Side-chain edits to a nanobody against a Rhizobium calcium-binding protein

The target is a calcium-binding protein from an unclassified Rhizobium, or possibly one domain of it: MAKITGNNKANKLEGTSKADIISGLGGNDKISGHRGDDILKGDTGNDRIGGGQDHDKLNGGSGKDTFVFNSFAAKDSDRITDFVPKTDKLEFTHNVFELGLGKLDAKEFFSGTKAHDADDRFIYDKKTGNLYYDDDGNGSHSQHLVVTLTNHASITAHDFLII

The starting binder is a nanobody, numbered sequentially along its chain: EVQLVESGGGVVQPGGSLRLSCVASRIDFSTFVMAWYRQTPGNQRDWLATISSQGRTSYADSVKGRFTVSRDNAKNTVYLQMNSLRPEDTALYYCRDFMFEYWGQGTLVTVSS

Predicted starting complex, target first:
């Protein structure tokens, strides 16, 4: 386990292949945990946080923070402790999630426990804070837990960005 | 310091092939999504291909079927195999990581008869 601490300037902080604790402090930081169950904190500033592989605990802190996801495997699901709708962003890689670039279409987001039609791709259960991805909506494929928002934030499609 | 360094560019005739490499130094990209872009003078960089950390690939329509992106994580390297090259593929080719958002310096590909 490593403890990695930035400073009050913009930092690029990279974890190891083991469980790490990373704090950005001030500045607009970019933080990657890589492998291992990491604890990643942006602190102040507008931070870009990617947990990487395995189960990570992510805290954006103050500012406009971006949480980066490139997997929907259950072993890679993360927790975000302090997501702020309309301020922070959930960012998903277009080729992994098979979605068009840019803003998520409102019809691709559903607040509920499972997809309600064939267009849904992200399903958010506010009661649990669980955000799921389902590649065929209400079809026969299973949905996959991507991240849990432990503060149960009221998110909408406007909080998503596909890159 | 962290660098992405592209190589493998050069002059080739239409219909020819080139293989580009992007080697990262002083940073491990094995868990990052990586991509290739190209740029002609006076224009924005155009996205070409993306490869996820697990090897999932996607391509722009203009290069689909002709270009192949791959990676060798042990060598911290991403490749772009370019086949059936056309004059309109003439450009400066860049690699990019999506996590820290570094760009390489670019490698020039010229396709001319």
């Amino acid at each position: 386990m490593a403890k990695i601490t930035g400073n009050n300037k913009a930092n690029k902080l990279e974890g190891t292949s083991k469980a790490d604790i990373i704090s950005g402090l001030g500045g607009n930081d970019k933080i990657s945990g890589h492998r291992g169950d990491d604890i990643l904190k942006g602190d102040t500033g507008n931070d870009r946080i990617g947990g990487g592989q395995d189960h990570d605990k992510l805290n954006g802190g103050s500012g406009k923070d971006t949480f980066v996801f490139n997997s929907f495997a259950a072993k890679d699901s993360d927790r975000i402790t302090d997501f702020v709708p309309k301020t922070d962003k959930l960012e998903f890689t277009h080729n992994v999630f098979e979605l068009g670039l840019g803003k998520l279409d409102a019809k691709e987001f559903f607040s509920g426990t499972k997809a309600h039609d064939a267009d849904d791709r992200f399903i958010y259960d506010k009661k649990t804070g669980n955000l799921y991805y389902d590649d065929d909506g209400n079809g026969s494929h299973s949905q996959h837990l991507v991240v849990t928002l432990t503060n149960h934030a009221s998110i909408t499609a406007h909080d998503f960005l596909i890159i | 310091e962290v660098q992405l360094v592209e190589s493998g560019g050069g002059v080739v005739q239409p219909g020819g092939s080139l293989r580009l490499s992007c080697v990262a130094s002083r940073i491990d990209f094995s868990t990052f999504v990586m991509a290739w872009y190209r740029q002609t003078p006076g224009n924005q960089r155009d996205w070409l291909a993306t490869i996820s950390s697990q090897g999932r690939t996607s391509y722009a329509d203009s290069v689909k079927g002709r270009f192949t992106v791959s990676r060798d994580n042990a060598k911290n390297t991403v490749y772009l195999q370019m086949n059936s090259l056309r004059p309109e593929d003439t450009a400066l080719y860049y690699c990019r990581d999506f996590m820290f958002e570094y760009w390489g310096q670019g490698t020039l590909v010229t396709v001319s008869s």

The site combines target strands carrying K12, E14, K30, S32, R48 and T93, loops carrying H34, R35, N70 and E98, and a helical turn from H94 to V96. The binder's CDR3 lies along the strands, CDR1 sits near target H34 and N70, and CDR2 faces the turn. All structures and binding effects described here come from computation, and none has been observed. Each variant is built on, and compared with, the best design so far, called the template.

The first variant combines R56Y, F98E and M99L. In CDR2, R56 hydrogen-bonds to target N95 and forms a salt bridge with target E98. In CDR3, F98 rests on target T93 and I163, M99 covers target R48, I49, G50 and V68, and both backbones bond to R48. The binder with these edits is predicted to underperform the template badly, and has no reliable pose. Losing a charge pair or placing a carboxylate on a nonpolar patch could each be responsible.

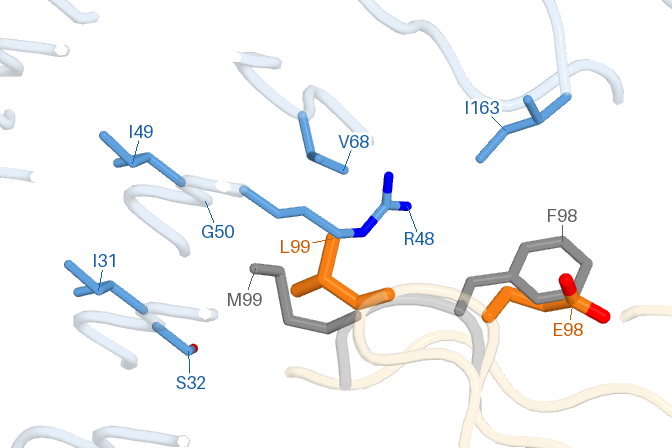
M99L and F98E, overlaid on the template's pose near target R48, V68 and I163, with old side chains gray, new ones orange and target residues blue. These views use one predicted model apiece and draw its polar contacts as dashes; the discussion ignores those that don't recur across predictions.

F32Q replaces a CDR1 ring that lies against target S32 and H34. If it is introduced, modelled binding weakens sharply. No dependable pose emerges, and a flexible amide is probably a poor substitute for the broad aromatic face.

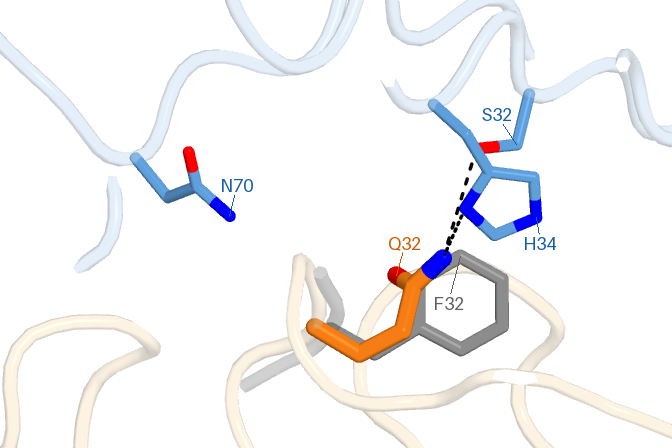
F32Q beside target S32, H34 and N70.

R56G removes the side chain that reaches target N95 and E98. Its computed effect is strongly unfavorable, and the complex becomes uncertain. Glycine cannot form the salt bridge and may also loosen CDR2.

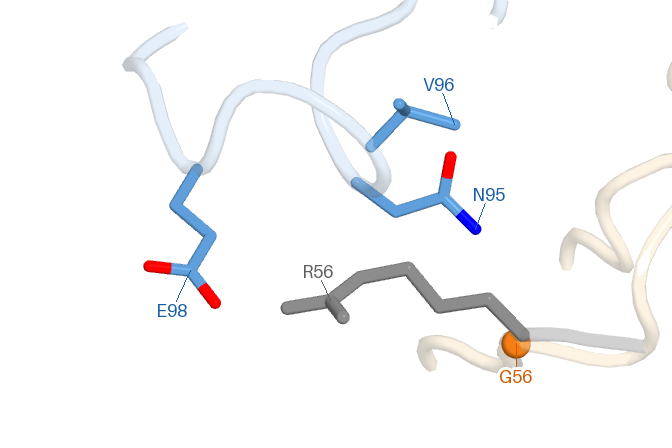
R56G beside target N95, V96 and E98.

R56I, M99D and F100H alter the same arginine, the methionine over target V68, and a CDR3 ring that contacts target E14, K30, I31 and S32. One would expect this variant to bind far more weakly than the template. It cannot be placed reliably, and the cause may be the lost positive charge, the more polar CDR3, or both.

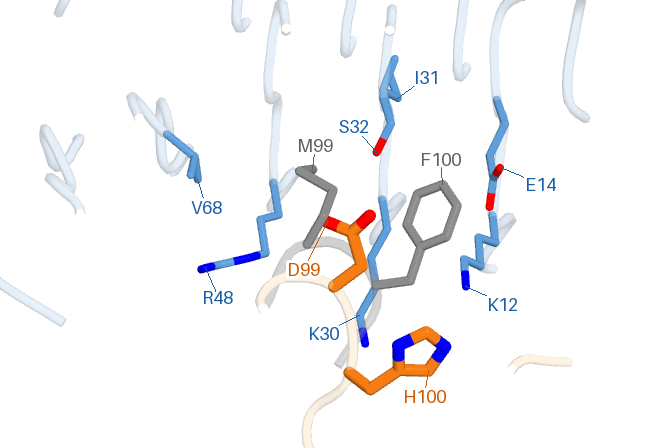
M99D and F100H among target K30, I31, S32, R48 and V68.

I51A shortens a CDR2 residue that only grazes target N95. The edit is predicted to be neutral for binding. Alanine remains just as peripheral, and a new backbone bond from binder T50 to target N95 and a contact between binder M99 and target S32 bring no evident benefit. The template keeps I51.

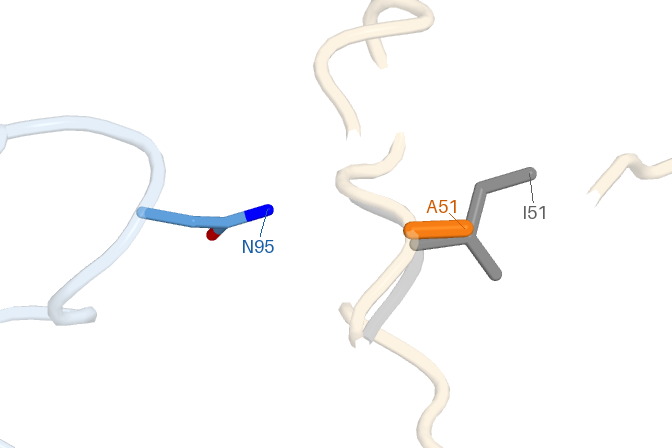
I51A near target N95.

V33D, T50S and R56K come together. V33 in CDR1 rests on target N70 and T93, T50 in CDR2 leans on target N95, and R56 bonds to N95 and E98 of the target. Here the edits raise predicted binding, and the variant becomes the template. D33 hydrogen-bonds to target N70 and T93, S50 to target H94, and the unedited S58 to target N95. K56 gives up arginine's bond to the target N95 backbone but keeps the salt bridge and adds contact with target V96. Better pairing of polar groups is a plausible reason, although no single edit can be credited.

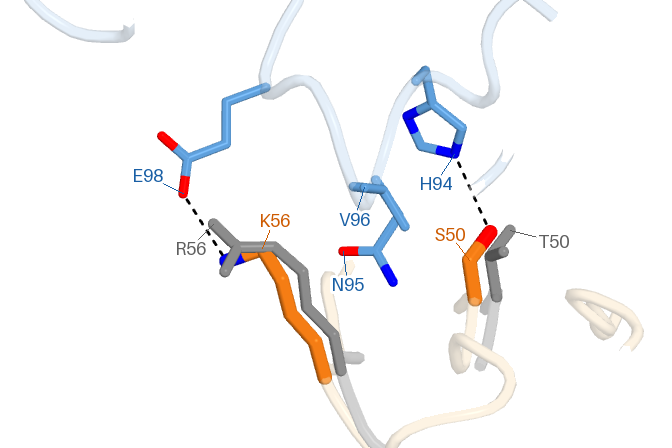
R56K and T50S beside target H94, N95, V96 and E98.

S58Q lengthens the CDR2 residue that now hydrogen-bonds to target N95. The binder with S58Q falls far short of the template in predicted binding and has no trustworthy pose. Glutamine can also hydrogen-bond, but may be too long for a gap that serine spans.

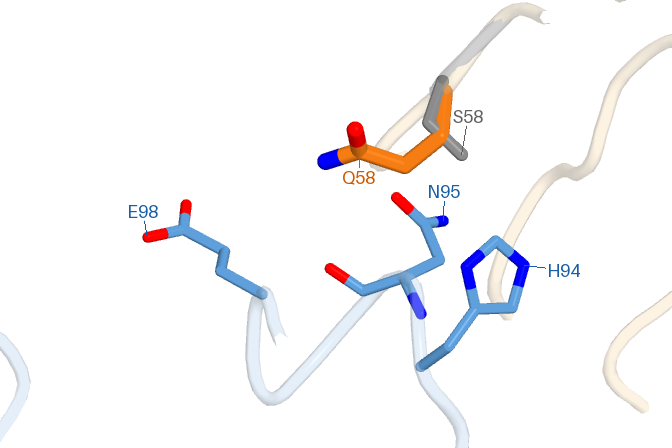
S58Q, overlaid on the template's pose near target H94, N95 and E98.

I27H, S52I and T57L change residues at the fringe: I27 in CDR1 brushes target E14, while in CDR2 S52 brushes target N95 and V96 and T57 brushes N95. If all three are introduced, binding is expected to weaken greatly. The pose is unresolved, and such faint contacts do not explain the loss.

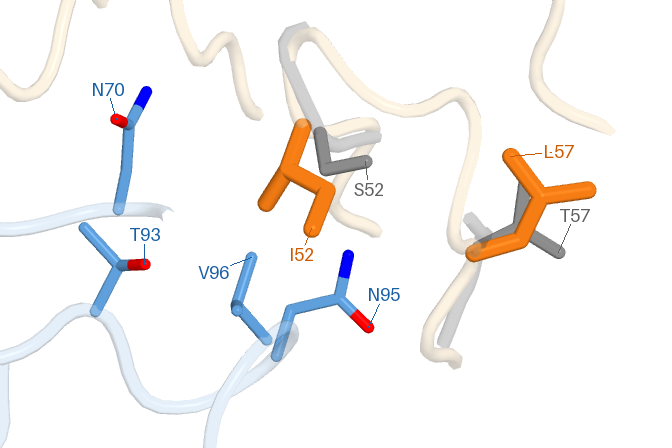
S52I and T57L, overlaid on the template's pose near target N70, T93, N95 and V96.

T57V swaps a hydroxyl for a methyl group at the edge of target N95. It has essentially no computed effect. Valine has nearly the same shape and stays just as marginal, suggesting that the hydroxyl contributes little. The template keeps T57.

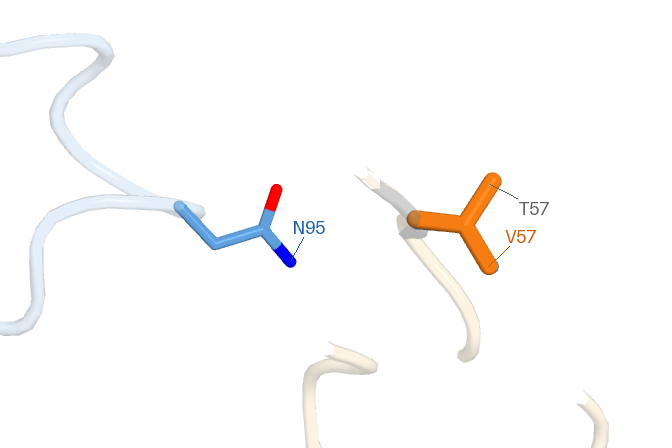
T57V near target N95.

S53P edits a CDR2 residue that scarcely reaches target N70. One would expect this variant to bind more tightly than the template, which it replaces. Proline only skims target Q53 and N70, while binder D28 gains contact with target H34 and binder D33 loses its packing against N70. These shifts do not clearly explain the gain, though proline may steady the loop by restricting its backbone.

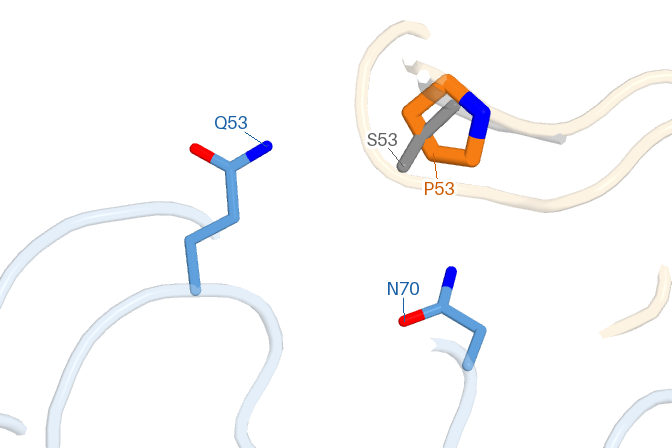
S53P near target Q53 and N70.

D28N neutralizes a CDR1 residue that lies against target H34 and bonds through its backbone to target E14. The edit is predicted to be unfavorable for binding. N28 still touches H34 but loses the backbone bond. Binder T31 also loses contact with target R35, although D33 packs against target N70 again. The carboxylate may help position CDR1 beside H34 and the basic R35.

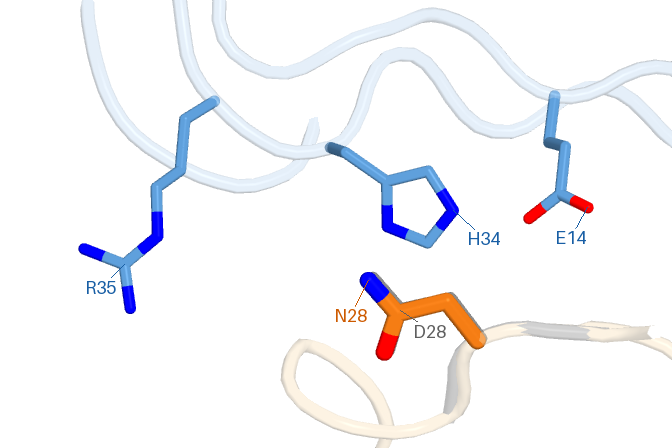
D28N beside target E14, H34 and R35.

Y102D replaces a CDR3 ring that rests on target K12. Here the edit raises modelled binding, and it enters the template. D102 forms a salt bridge with K12, suggesting that this lysine is better matched by an opposite charge than by an aromatic surface.

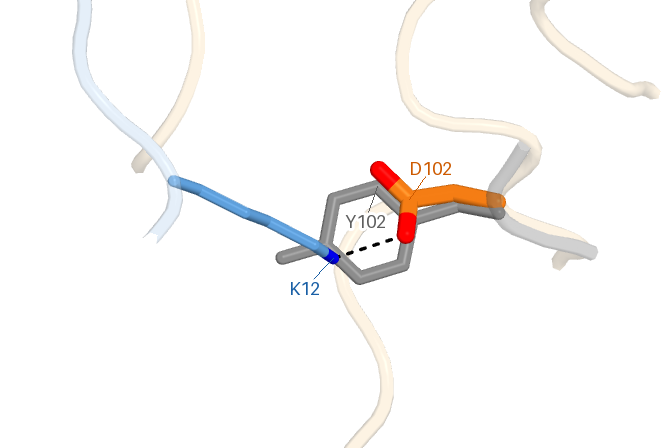
Y102D beside target K12.

S58W puts a large ring in place of the serine bonded to target N95. The binder with S58W is predicted to trail the template by a wide margin. Tryptophan bonds to the target N95 backbone and lies against N95 and E98, and binder D33 regains packing on target N70, but binder F98 loses target I163. The added bulk may shift the binder's seating, so new local contacts need not make a better interface.

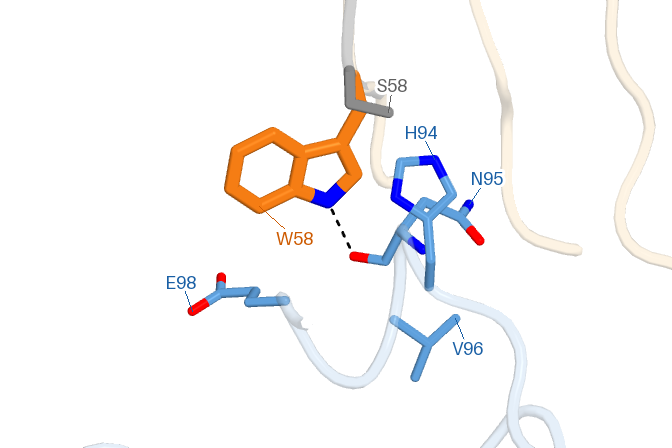
S58W beside target H94, N95, V96 and E98.

T31Q, P53N and K56W span CDR1 and CDR2. T31 hydrogen-bonds to target H34 and, through its backbone, to target N70, and touches target R35; P53 is peripheral; K56 pairs with target E98. If these edits are introduced, computed binding drops steeply and the pose becomes unreliable. Removing the positive charge at binder position 56 fits the earlier losses, but either other edit could contribute.

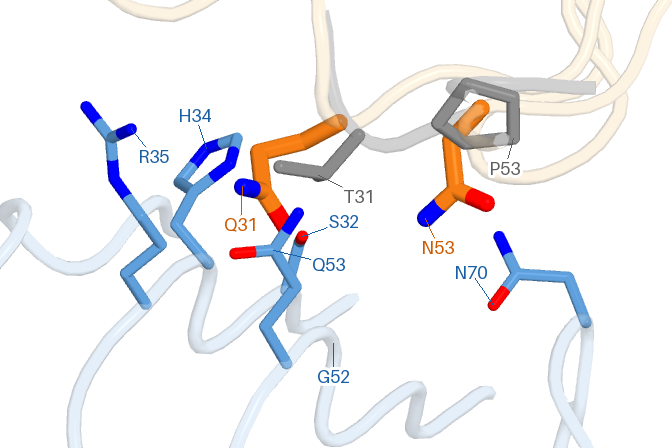
T31Q and P53N near target H34, R35, Q53 and N70.

The next variant carries I27M, P53T and F100L. I27 now rests on target E14, P53 skims target Q53 and N70, and F100 contacts target K12, E14, K30, I31 and S32. The predicted effect is strongly unfavorable, with no credible pose. Leucine may cover the strands less well than a ring, but its effect cannot be separated from those of the other edits.

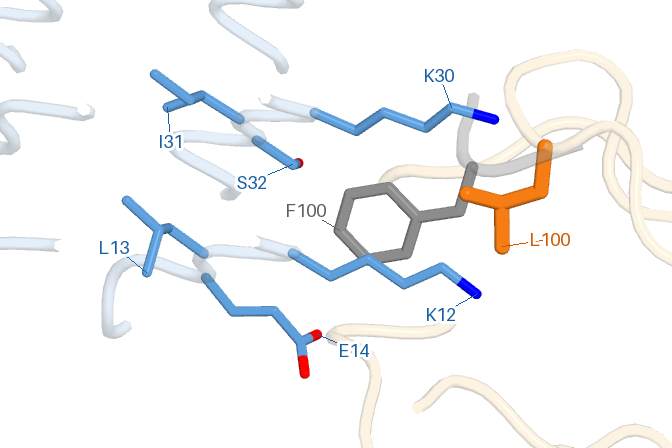
F100L, overlaid on the template's pose near target K12, E14, K30, I31 and S32.

F100V changes only the ring that spreads across those strands. One would expect this variant to bind much more weakly than the template. Its placement is uncertain. Valine is hydrophobic but short and branched, so this position probably needs size and shape as well as nonpolar character.

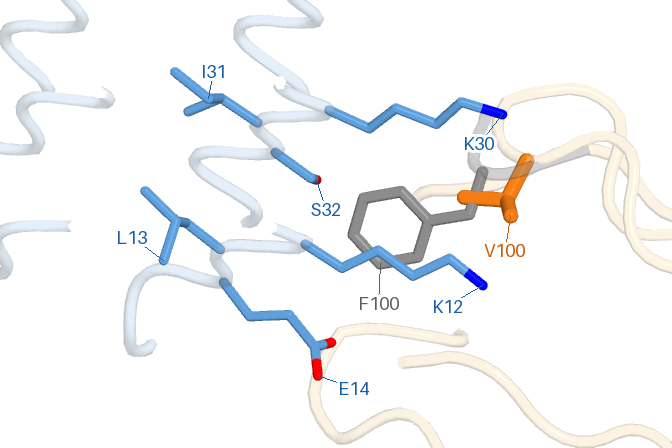
F100V, overlaid on the template's pose near target K12, E14, K30, I31 and S32.

S58G removes the hydroxyl that bonds to target N95. The edit is computed to be unfavorable for binding, though less so than glutamine or tryptophan. Glycine hardly reaches N95, and the bond from binder S50 to target H94 disappears too, while D33 recovers packing on target N70. Serine seems small enough to fit while still supplying a useful bond.

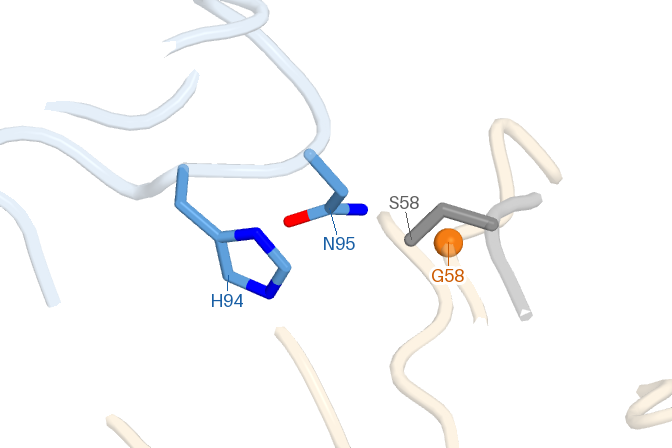
S58G near target H94 and N95.

D33P, S50W and F100M replace the aspartate bonded to target N70 and T93, the serine bonded to target H94, and the ring over the strands. Here the edits lower predicted binding severely, leaving no dependable pose. Lost hydrogen bonds, crowding near H94 and the missing ring are all possible causes.

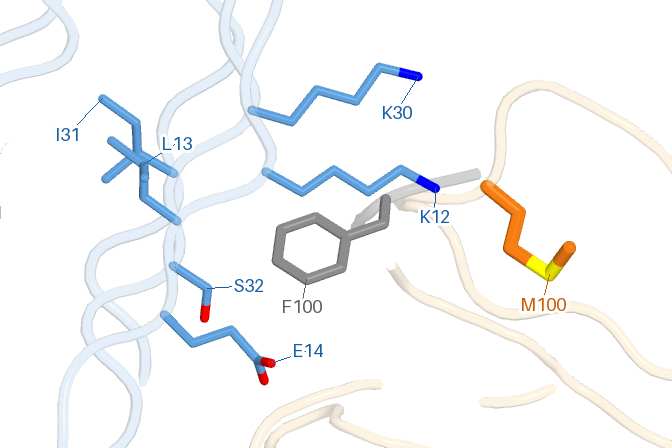
F100M, overlaid on the template's pose near target K12, E14, K30, I31 and S32.

The best design overall carries V33D, T50S, S53P, R56K and Y102D. It is predicted to bind far better than the starting nanobody, with a confidently modelled interface: EVQLVESGGGVVQPGGSLRLSCVASRIDFSTFDMAWYRQTPGNQRDWLASISPQGKTSYADSVKGRFTVSRDNAKNTVYLQMNSLRPEDTALYYCRDFMFEDWGQGTLVTVSS

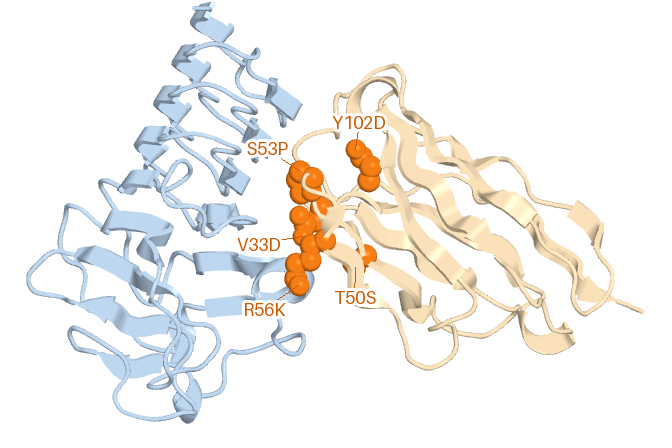
The final complex, with the target pale blue, the binder pale orange and side chains that differ from the start as orange spheres.

Against this target, the predictions favor aromatic rings at binder positions 32 and 100, covering target S32 and H34 and the strand surface around K30. The binder's F98 and M99 supply nonpolar contact with target I163 and V68, although neither is tested alone. Around these, the predictions favor complementary charges: binder K56 against target E98, D102 against target K12, and the unedited E101 against target K30 and R48. They also favor short polar side chains, with S58 at target N95, D28 and T31 near target H34 and, as part of a combined edit, D33 at target N70 and T93 and S50 at target H94. Proline suits binder position 53, while alanine at 51 and valine at 57 make little difference. The changes to avoid, on these predictions, are replacing either ring at 32 or 100 with a smaller side chain, removing the charge at 28 or 56, and either enlarging or removing the serine side chain at 58.